Nanobody substitutions at the surface of a Toprim domain

The surface this nanobody covers is a patch of helices and adjoining loops on a Toprim domain-containing protein from Aquificaceae, where hydrophobic side chains lie among charged and polar ones. All structures and binding outcomes here are computed by a model rather than measured.

Target sequence: MTKEPRNLSEWIKELKKASREAVILVEGKNDKKALSKFSIKNVIDLSGKRYADVVDMLEGKWEKVILLFDLDTHGERINQKMKELLSSQGFLVDENFRNFLKKWNIIHIEEINGGKNS

Starting nanobody: EVQLVESGGGLVQPGGSLRLSCAASGVIRRIDLVGWFRQAPGKGREFVATHLSLRNRGRTNYADSVKGRFTISRDNAGNSVYLQMNSLRAEDTAVYYCLFDGGLGYVGEPDYGYWGQGTQVTVSS

Modelled complex:
């Protein structure tokens, strides 16, 4: 992330820029759909996937990974597990985008799609 | 219910070797990742060596600082993991922890990862 976003619009702009060099991981298809409305396409949803499948999918294709799981208890558990796994496998893990959502009390990634350009 | 017992640590001179062992007691339904991590005084825990089971192959990864000197291995039954440490250096001094992680099932399922209590490795003349 090249600068600190002051609001959600800037956060989206910075995320789109970062996604050109990193793949974004989200929990489900609705999260992926929400990001696609802002033309952020380099997104993999983890619905129905095993943790080891994710490593297999990323191997040889991506070095940097942005974690964007929901900020509830369930999403935090996934975040910690995926961070530990990917770091142990040599990936560069970015949690900064997710951490800014904590500052703004945004809990669910799919909520980001609310009304901005529907 | 599952306990991991590490052994093989100790005091060794630079250039020496140690072999760490980690044995799981109890039933672990599935083990997708086994590994060794270490923590030196005043530092965070860092990975040392891991073996990840992918479909019909394994993926072994080593920290750059130990490549060519350390070798992770696992017994045929999968209940024990080992770390062969050769050409030891003062910088390898740390508490070494083993990990058995059976929680690499579907994303969002409960975590079945288990950590050992740690074994001290001290490399000093």
């Amino acid at each position: 992330m090249t600068k600190e976003p002051r609001n959600l619009s800037e956060w989206i702009k910075e995320l789109k820029k970062a996604s050109r060099e990193a793949v974004i991981l989200v929990e489900g298809k609705n999260d992926k759909k929400a990001l696609s409305k802002f033309s952020i396409k380099n997104v993999i949803d983890l619905s129905g996937k095993r943790y080891a499948d994710v490593v297999d999918m990323l191997e040889g294709k991506w070095e940097k990974v942005i974690l964007l799981f929901d900020l509830d208890t369930h999403g935090e558990r996934i975040n910690q597990k995926m961070k530990e796994l990917l770091s142990s496998q040599g990936f560069l893990v970015d949690e900064n985008f997710r951490n800014f959502l904590k500052k703004w009390n945004i809990i669910h990634i799919e909520e980001i799609n609310g009304g901005k350009n529907s | 219910e599952v306990q991991l017992v590490e052994s093989g640590g100790g005091l060794v001179q630079p250039g020496g070797s140690l072999r760490l062992s980690c044995a799981a007691s109890g039933v672990i339904r599935r083990i997708d990742l086994v590994g060794w991590f270490r923590q030196a005084p005043g530092k965070g825990r860092e990975f040392v060596a891991t073996h990840l089971s992918l479909r019909n192959r394994g993926r072994t990864n080593y920290a750059d600082s130990v490549k060519g000197r350390f070798t992770i291995s696992r017994d045929n039954a999968g209940n024990s993991v080992y770390l062969q440490m050769n050409s030891l250096r003062a910088e390898d001094t740390a508490v070494y922890y083993c990990l058995f992680d059976g929680g690499l099932g579907y994303v969002g399922e409960p975590d079945y990862g288990y950590w050992g209590q740690g074994t001290q490795v001290t490399v000093s003349s």

The nanobody approaches with its three variable loops, CDR1, CDR2 and CDR3, and part of its framework. Each variant is built from and compared with the working design, the best one so far.

Substituting L to F at position 52 in CDR2 and D to E at position 101 in CDR3 gives a variant predicted to bind worse. Beforehand, binder L52 rests against target V55 and Q89, and binder D101 forms a salt bridge with target K81. Both replacements keep the chemistry but add size, which may spoil the fit. The model cannot place this variant reliably, so the cause stays open.

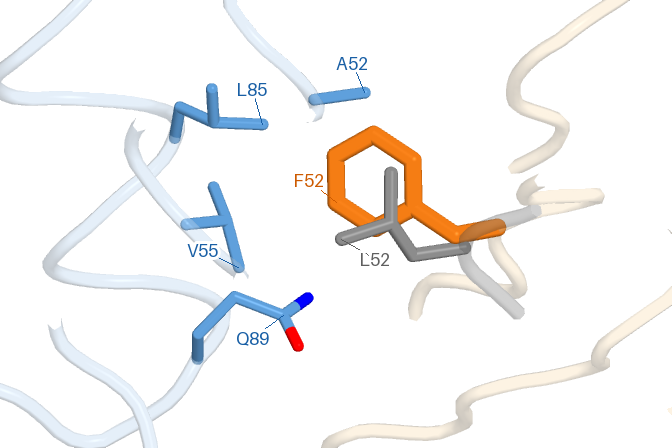
L to F at position 52 near target A52, V55, L85 and Q89, with the old side chain gray, the new one orange and target residues blue. Each close-up shows one of several predicted models, with close polar atoms joined by dashes; some don't hold up in repeat predictions, and the text doesn't count them.

With G to K at position 113 in CDR3, the nanobody is predicted to bind better. The glycine has no steady partner, whereas the long, positive lysine reaches target E84, a plausible source of the gain. Elsewhere, binder D32 gains a salt bridge to target R50, while binder T50 and D101 lose their bonds to target Q89 and K81. K113 joins the working design.

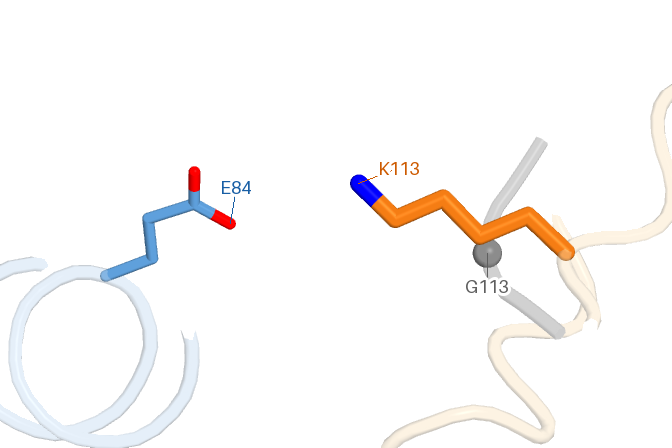
G to K at position 113 beside target E84.

Pairing G to S at position 103 with V to P at position 107, both in CDR3, is superior by the score. Binder S103 turns a glancing contact with target K81 into a hydrogen bond involving the backbone. Binder P107 keeps valine's hydrophobic seat on target L46, Y51 and I78, though the backbone hydrogen bond to target K49 goes. The new bond or a stiffer loop could explain the gain, and both substitutions are carried forward.

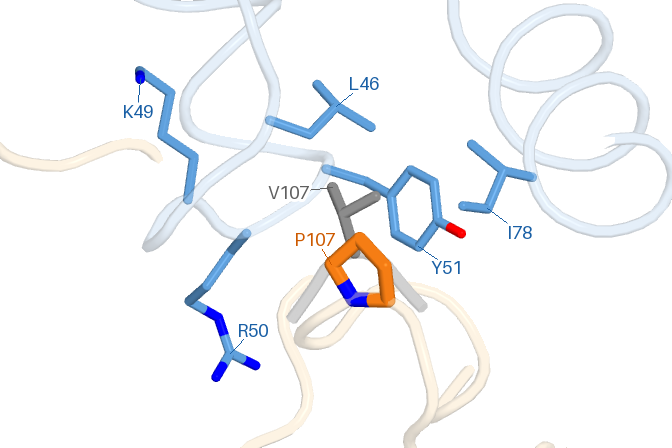
V to P at position 107 among target L46, Y51 and I78.

A variant with S to G at position 103 and G to V at position 105 is predicted to bind far more weakly. Binder position 103 gives up its bond to target K81. Binder G105 has a backbone-to-backbone hydrogen bond with target Y51, but the valine here only grazes target R50 and Y51. Losing both anchors probably loosens CDR3.

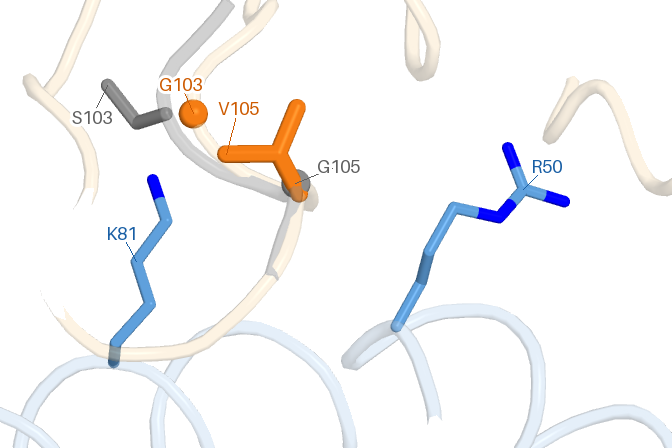
G to V at position 105 and S to G at position 103, with target R50 and K81.

Combining L to Y at position 33 in CDR1 with G to V at position 105 is inferior by the score. Unlike the leucine, binder Y33 engages the target, lying against L85 and hydrogen bonding to S88. Binder V105 retains the backbone bond to target Y51, although neighbouring binder Y106 leaves target G48. These mostly favorable-looking contacts do not explain the decline.

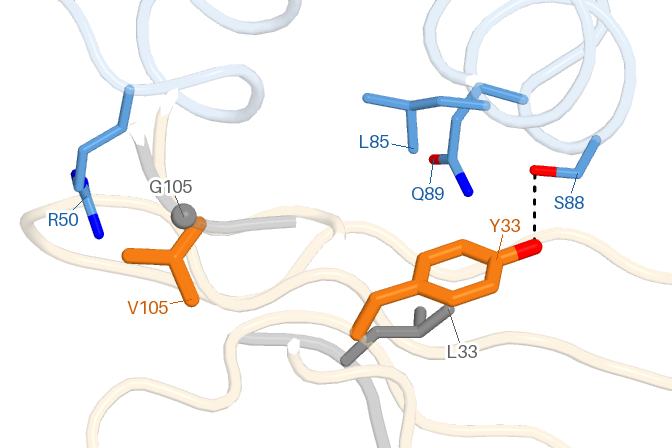
G to V at position 105 and L to Y at position 33, with target R50, L85 and S88.

In CDR2, L to I at position 54 with R to A at position 57 is predicted to bind worse. Binder L54 covers target A52, V55 and D56, while the differently branched isoleucine reaches only D56. Alanine removes the salt bridges from binder R57 to target D56 and E59. Either loss could matter.

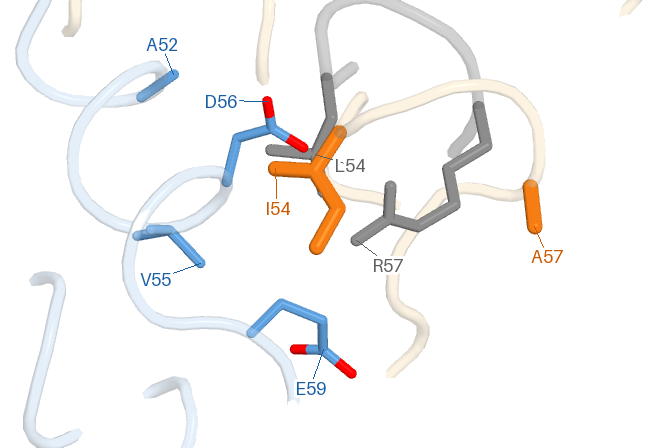
L to I at position 54 and R to A at position 57, with target A52, V55, D56 and E59.

Predicted binding is far weaker with D to L at position 32 in CDR1 and P to R at position 107. Binder L32 finds target Y51, A52 and L85 but sacrifices the salt bridge to target R50. Binder R107 holds no steady contact where proline sat on target L46, Y51 and I78. A charged side chain probably suits that hydrophobic patch poorly, though the two effects cannot be separated.

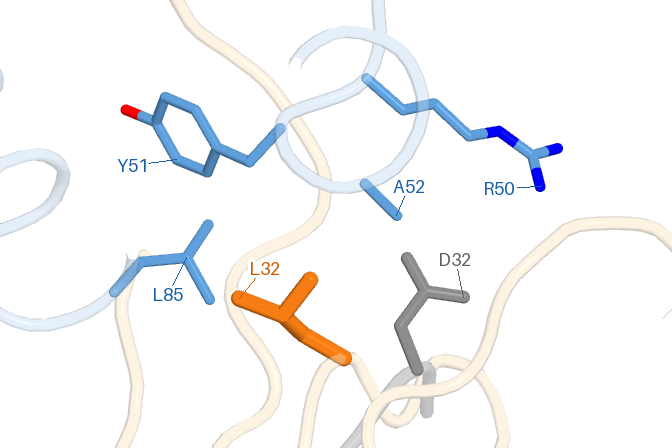
D to L at position 32 near target R50, Y51, A52 and L85.

The CDR3 pair S to D at position 103 and G to P at position 108 is far inferior by the score. Binder P108 nestles against target H74, R77 and I78, where glycine only brushed H74. Binder D103, however, loses serine's bond to target K81 despite its complementary charge, and binder D101 pairs with that lysine instead. The lost bond, or backbone strain from proline, may outweigh the added packing.

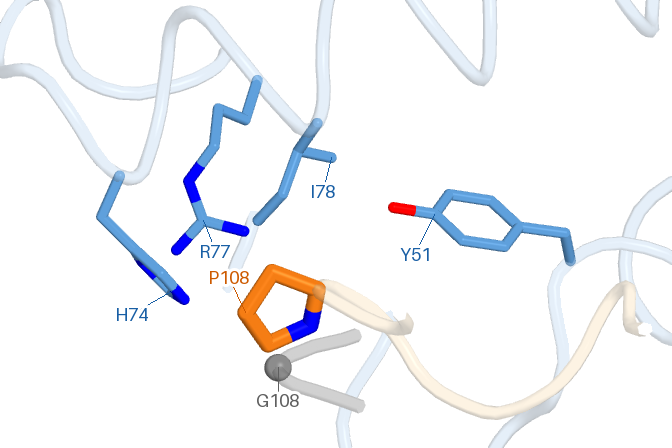
G to P at position 108 near target H74, R77 and I78.

Making the substitution L to Y at both position 33 and position 104 leaves predicted binding about the same. Binder Y33 again meets target L85 and S88. In CDR3, binder Y104 extends leucine's contact with target Y51 to K81 and L85, while binder D32 slips off target A52. More contact does not guarantee improvement, and neither substitution is kept.

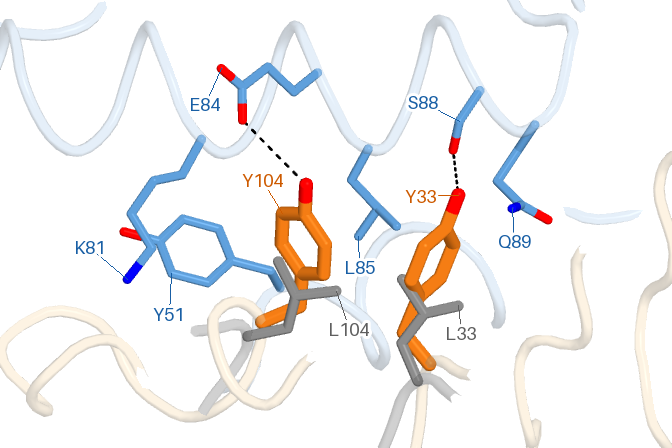
L to Y at positions 104 and 33, with target Y51, K81, L85 and S88.

On its own, G to D at position 105 gives a nanobody predicted to bind more weakly. The backbone bond to target Y51 survives, but the aspartate gains no salt bridge with nearby target R50, and binder Y106 leaves target G48. An unpaired charge at the interface may be the cost.

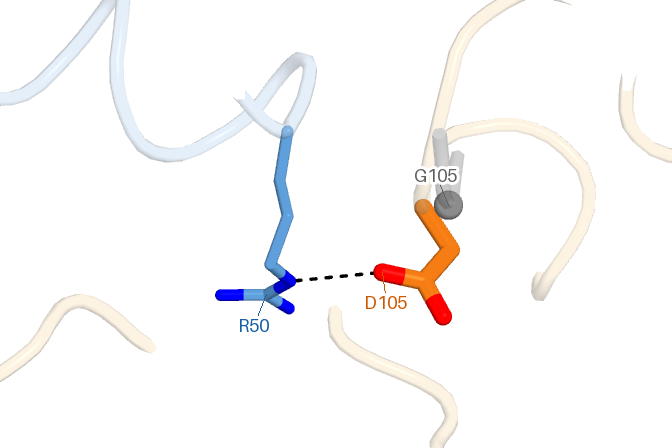
G to D at position 105 beside target R50.

With L to M at position 52 and R to N at position 55, both in CDR2, the variant is predicted to bind far worse. Methionine touches target V55 and Q89 as leucine does. Binder N55 hydrogen bonds to target R50, whereas the arginine only skimmed target D53 and D56. The contacts offer no clear explanation, although removing a positive charge near those acids might contribute.

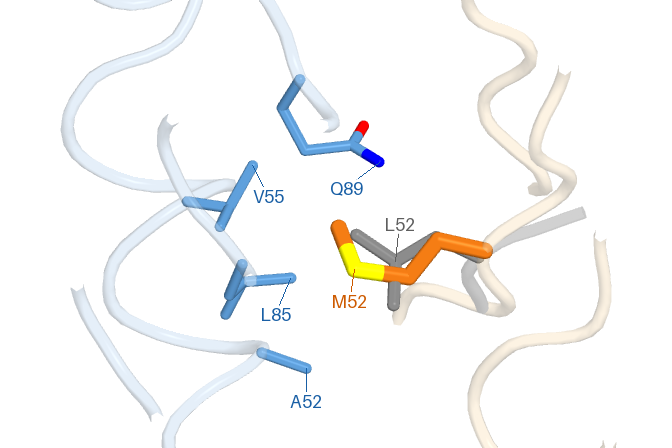
L to M at position 52 near target A52, V55, L85 and Q89.

Together, D to R at position 32 and R to S at position 57 are far inferior by the score. No dependable bound arrangement emerges, so only the old contacts can guide us. Binder D32 pairs with target R50, and binder R57 with target D56 and E59. The substitutions remove these charge pairs and could set arginine against arginine.

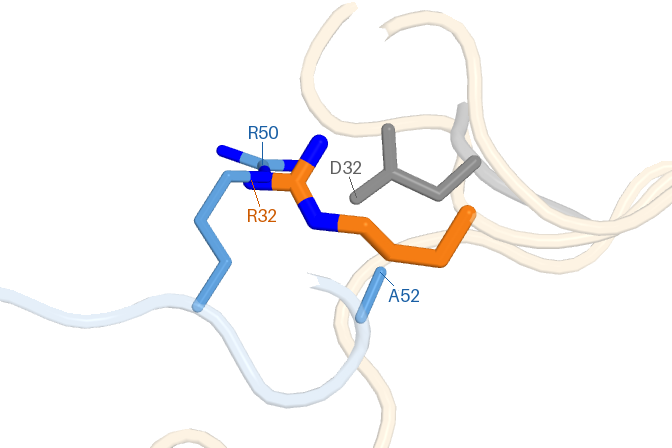
D to R at position 32, laid onto the working design's pose, near target R50 and A52.

A variant carrying L to Y at position 104 and G to V at position 105 is predicted to bind more tightly. Where leucine touched only target Y51, binder Y104 also spreads over target K81 and L85 and hydrogen bonds to target E84. Binder V105 keeps the backbone bond to target Y51 and adds packing against target R50. Neither the E84 bond nor this packing appears when these substitutions accompany binder Y33, which suggests that their value depends on context. Both enter the working design.

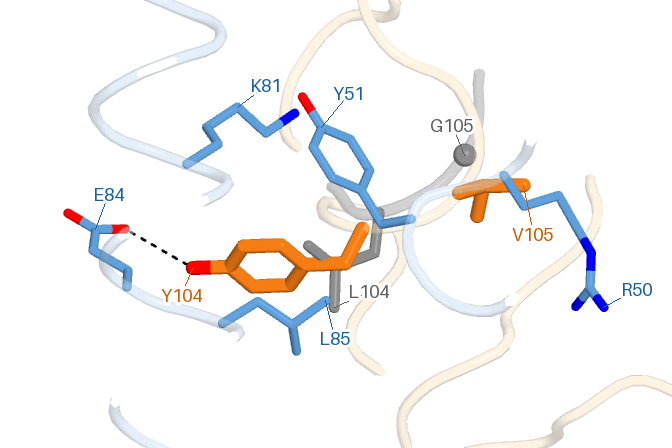
L to Y at position 104 and G to V at position 105, with target R50, Y51, K81, E84 and L85.

Introducing L to E at position 52 and P to E at position 110 makes predicted binding far worse, and the model finds no trustworthy placement. Binder L52 lies against target A52, V55 and Q89, while binder P110 in CDR3 only brushes target R77. Burying a charge in leucine's largely nonpolar site is probably costly, and losing proline may also relax CDR3.

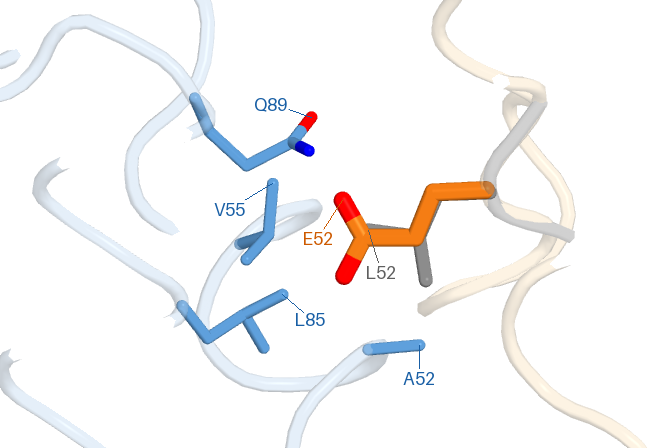
L to E at position 52, laid onto the working design's pose, near target A52, V55, L85 and Q89.

The single substitution S to Y at position 53 in CDR2 is far inferior by the score. Binder S53 makes a backbone-mediated hydrogen bond to target R50, but tyrosine has only fleeting contact with target R50 and A52. Binder R30 and D32 also lose their packing against target R50, and binder L54 leaves target A52, suggesting that the bulky ring displaces its neighbours.

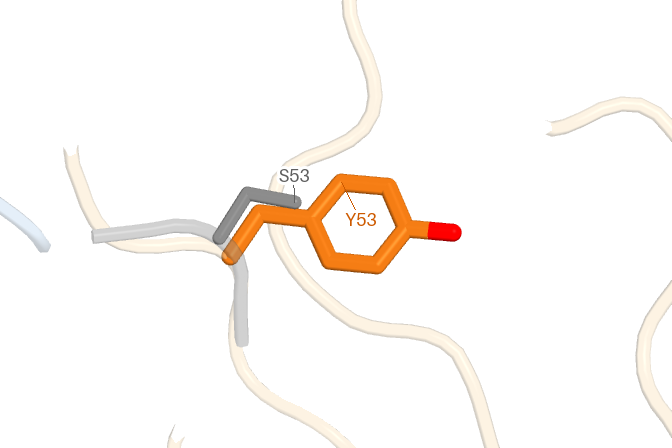
S to Y at position 53 of the binder.

The best design overall carries G to S at position 103, L to Y at position 104, G to V at position 105, V to P at position 107 and G to K at position 113. It is predicted to bind far better than the starting nanobody, with a confidently modelled interface.

Final nanobody: EVQLVESGGGLVQPGGSLRLSCAASGVIRRIDLVGWFRQAPGKGREFVATHLSLRNRGRTNYADSVKGRFTISRDNAGNSVYLQMNSLRAEDTAVYYCLFDGSYVYPGEPDYKYWGQGTQVTVSS

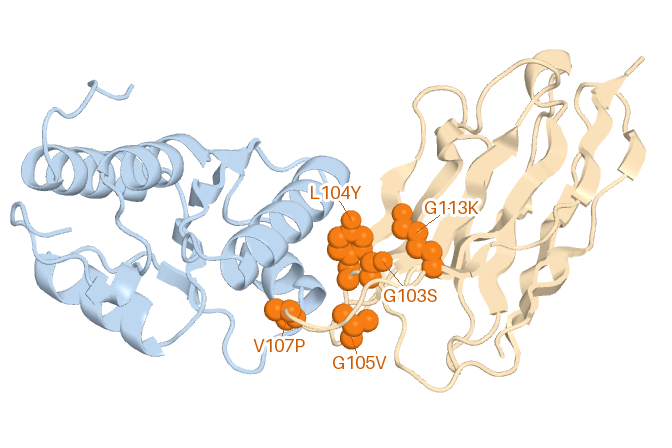
The final complex, with the target pale blue, the binder pale orange and side chains that differ from the start as orange spheres.

Against this target, the predictions favor a CDR3 that combines hydrogen bonds with hydrophobic cover. That means serine at binder position 103 beside target K81, tyrosine at 104 together with valine at 105, a preserved backbone bond to target Y51, and a compact nonpolar residue such as proline at 107 over target L46, Y51 and I78. Lysine at binder position 113 is also favored, although its salt bridge to target E84 is not among the final contacts.

Elsewhere, the predictions favor keeping leucines at binder positions 52 and 54, a small serine at 53, and complementary charges: binder D32 opposite target R50, binder R57 and R59 at the acidic patch of target D56 and E59, and binder D111 opposite target R77 and K81. They disfavor tyrosine at binder position 53 and aspartate at 105. With less certainty, since the substitutions come in pairs, they also disfavor charges at binder positions 52 and 107, replacing binder S103, and breaking the salt bridges of binder D32 and R57.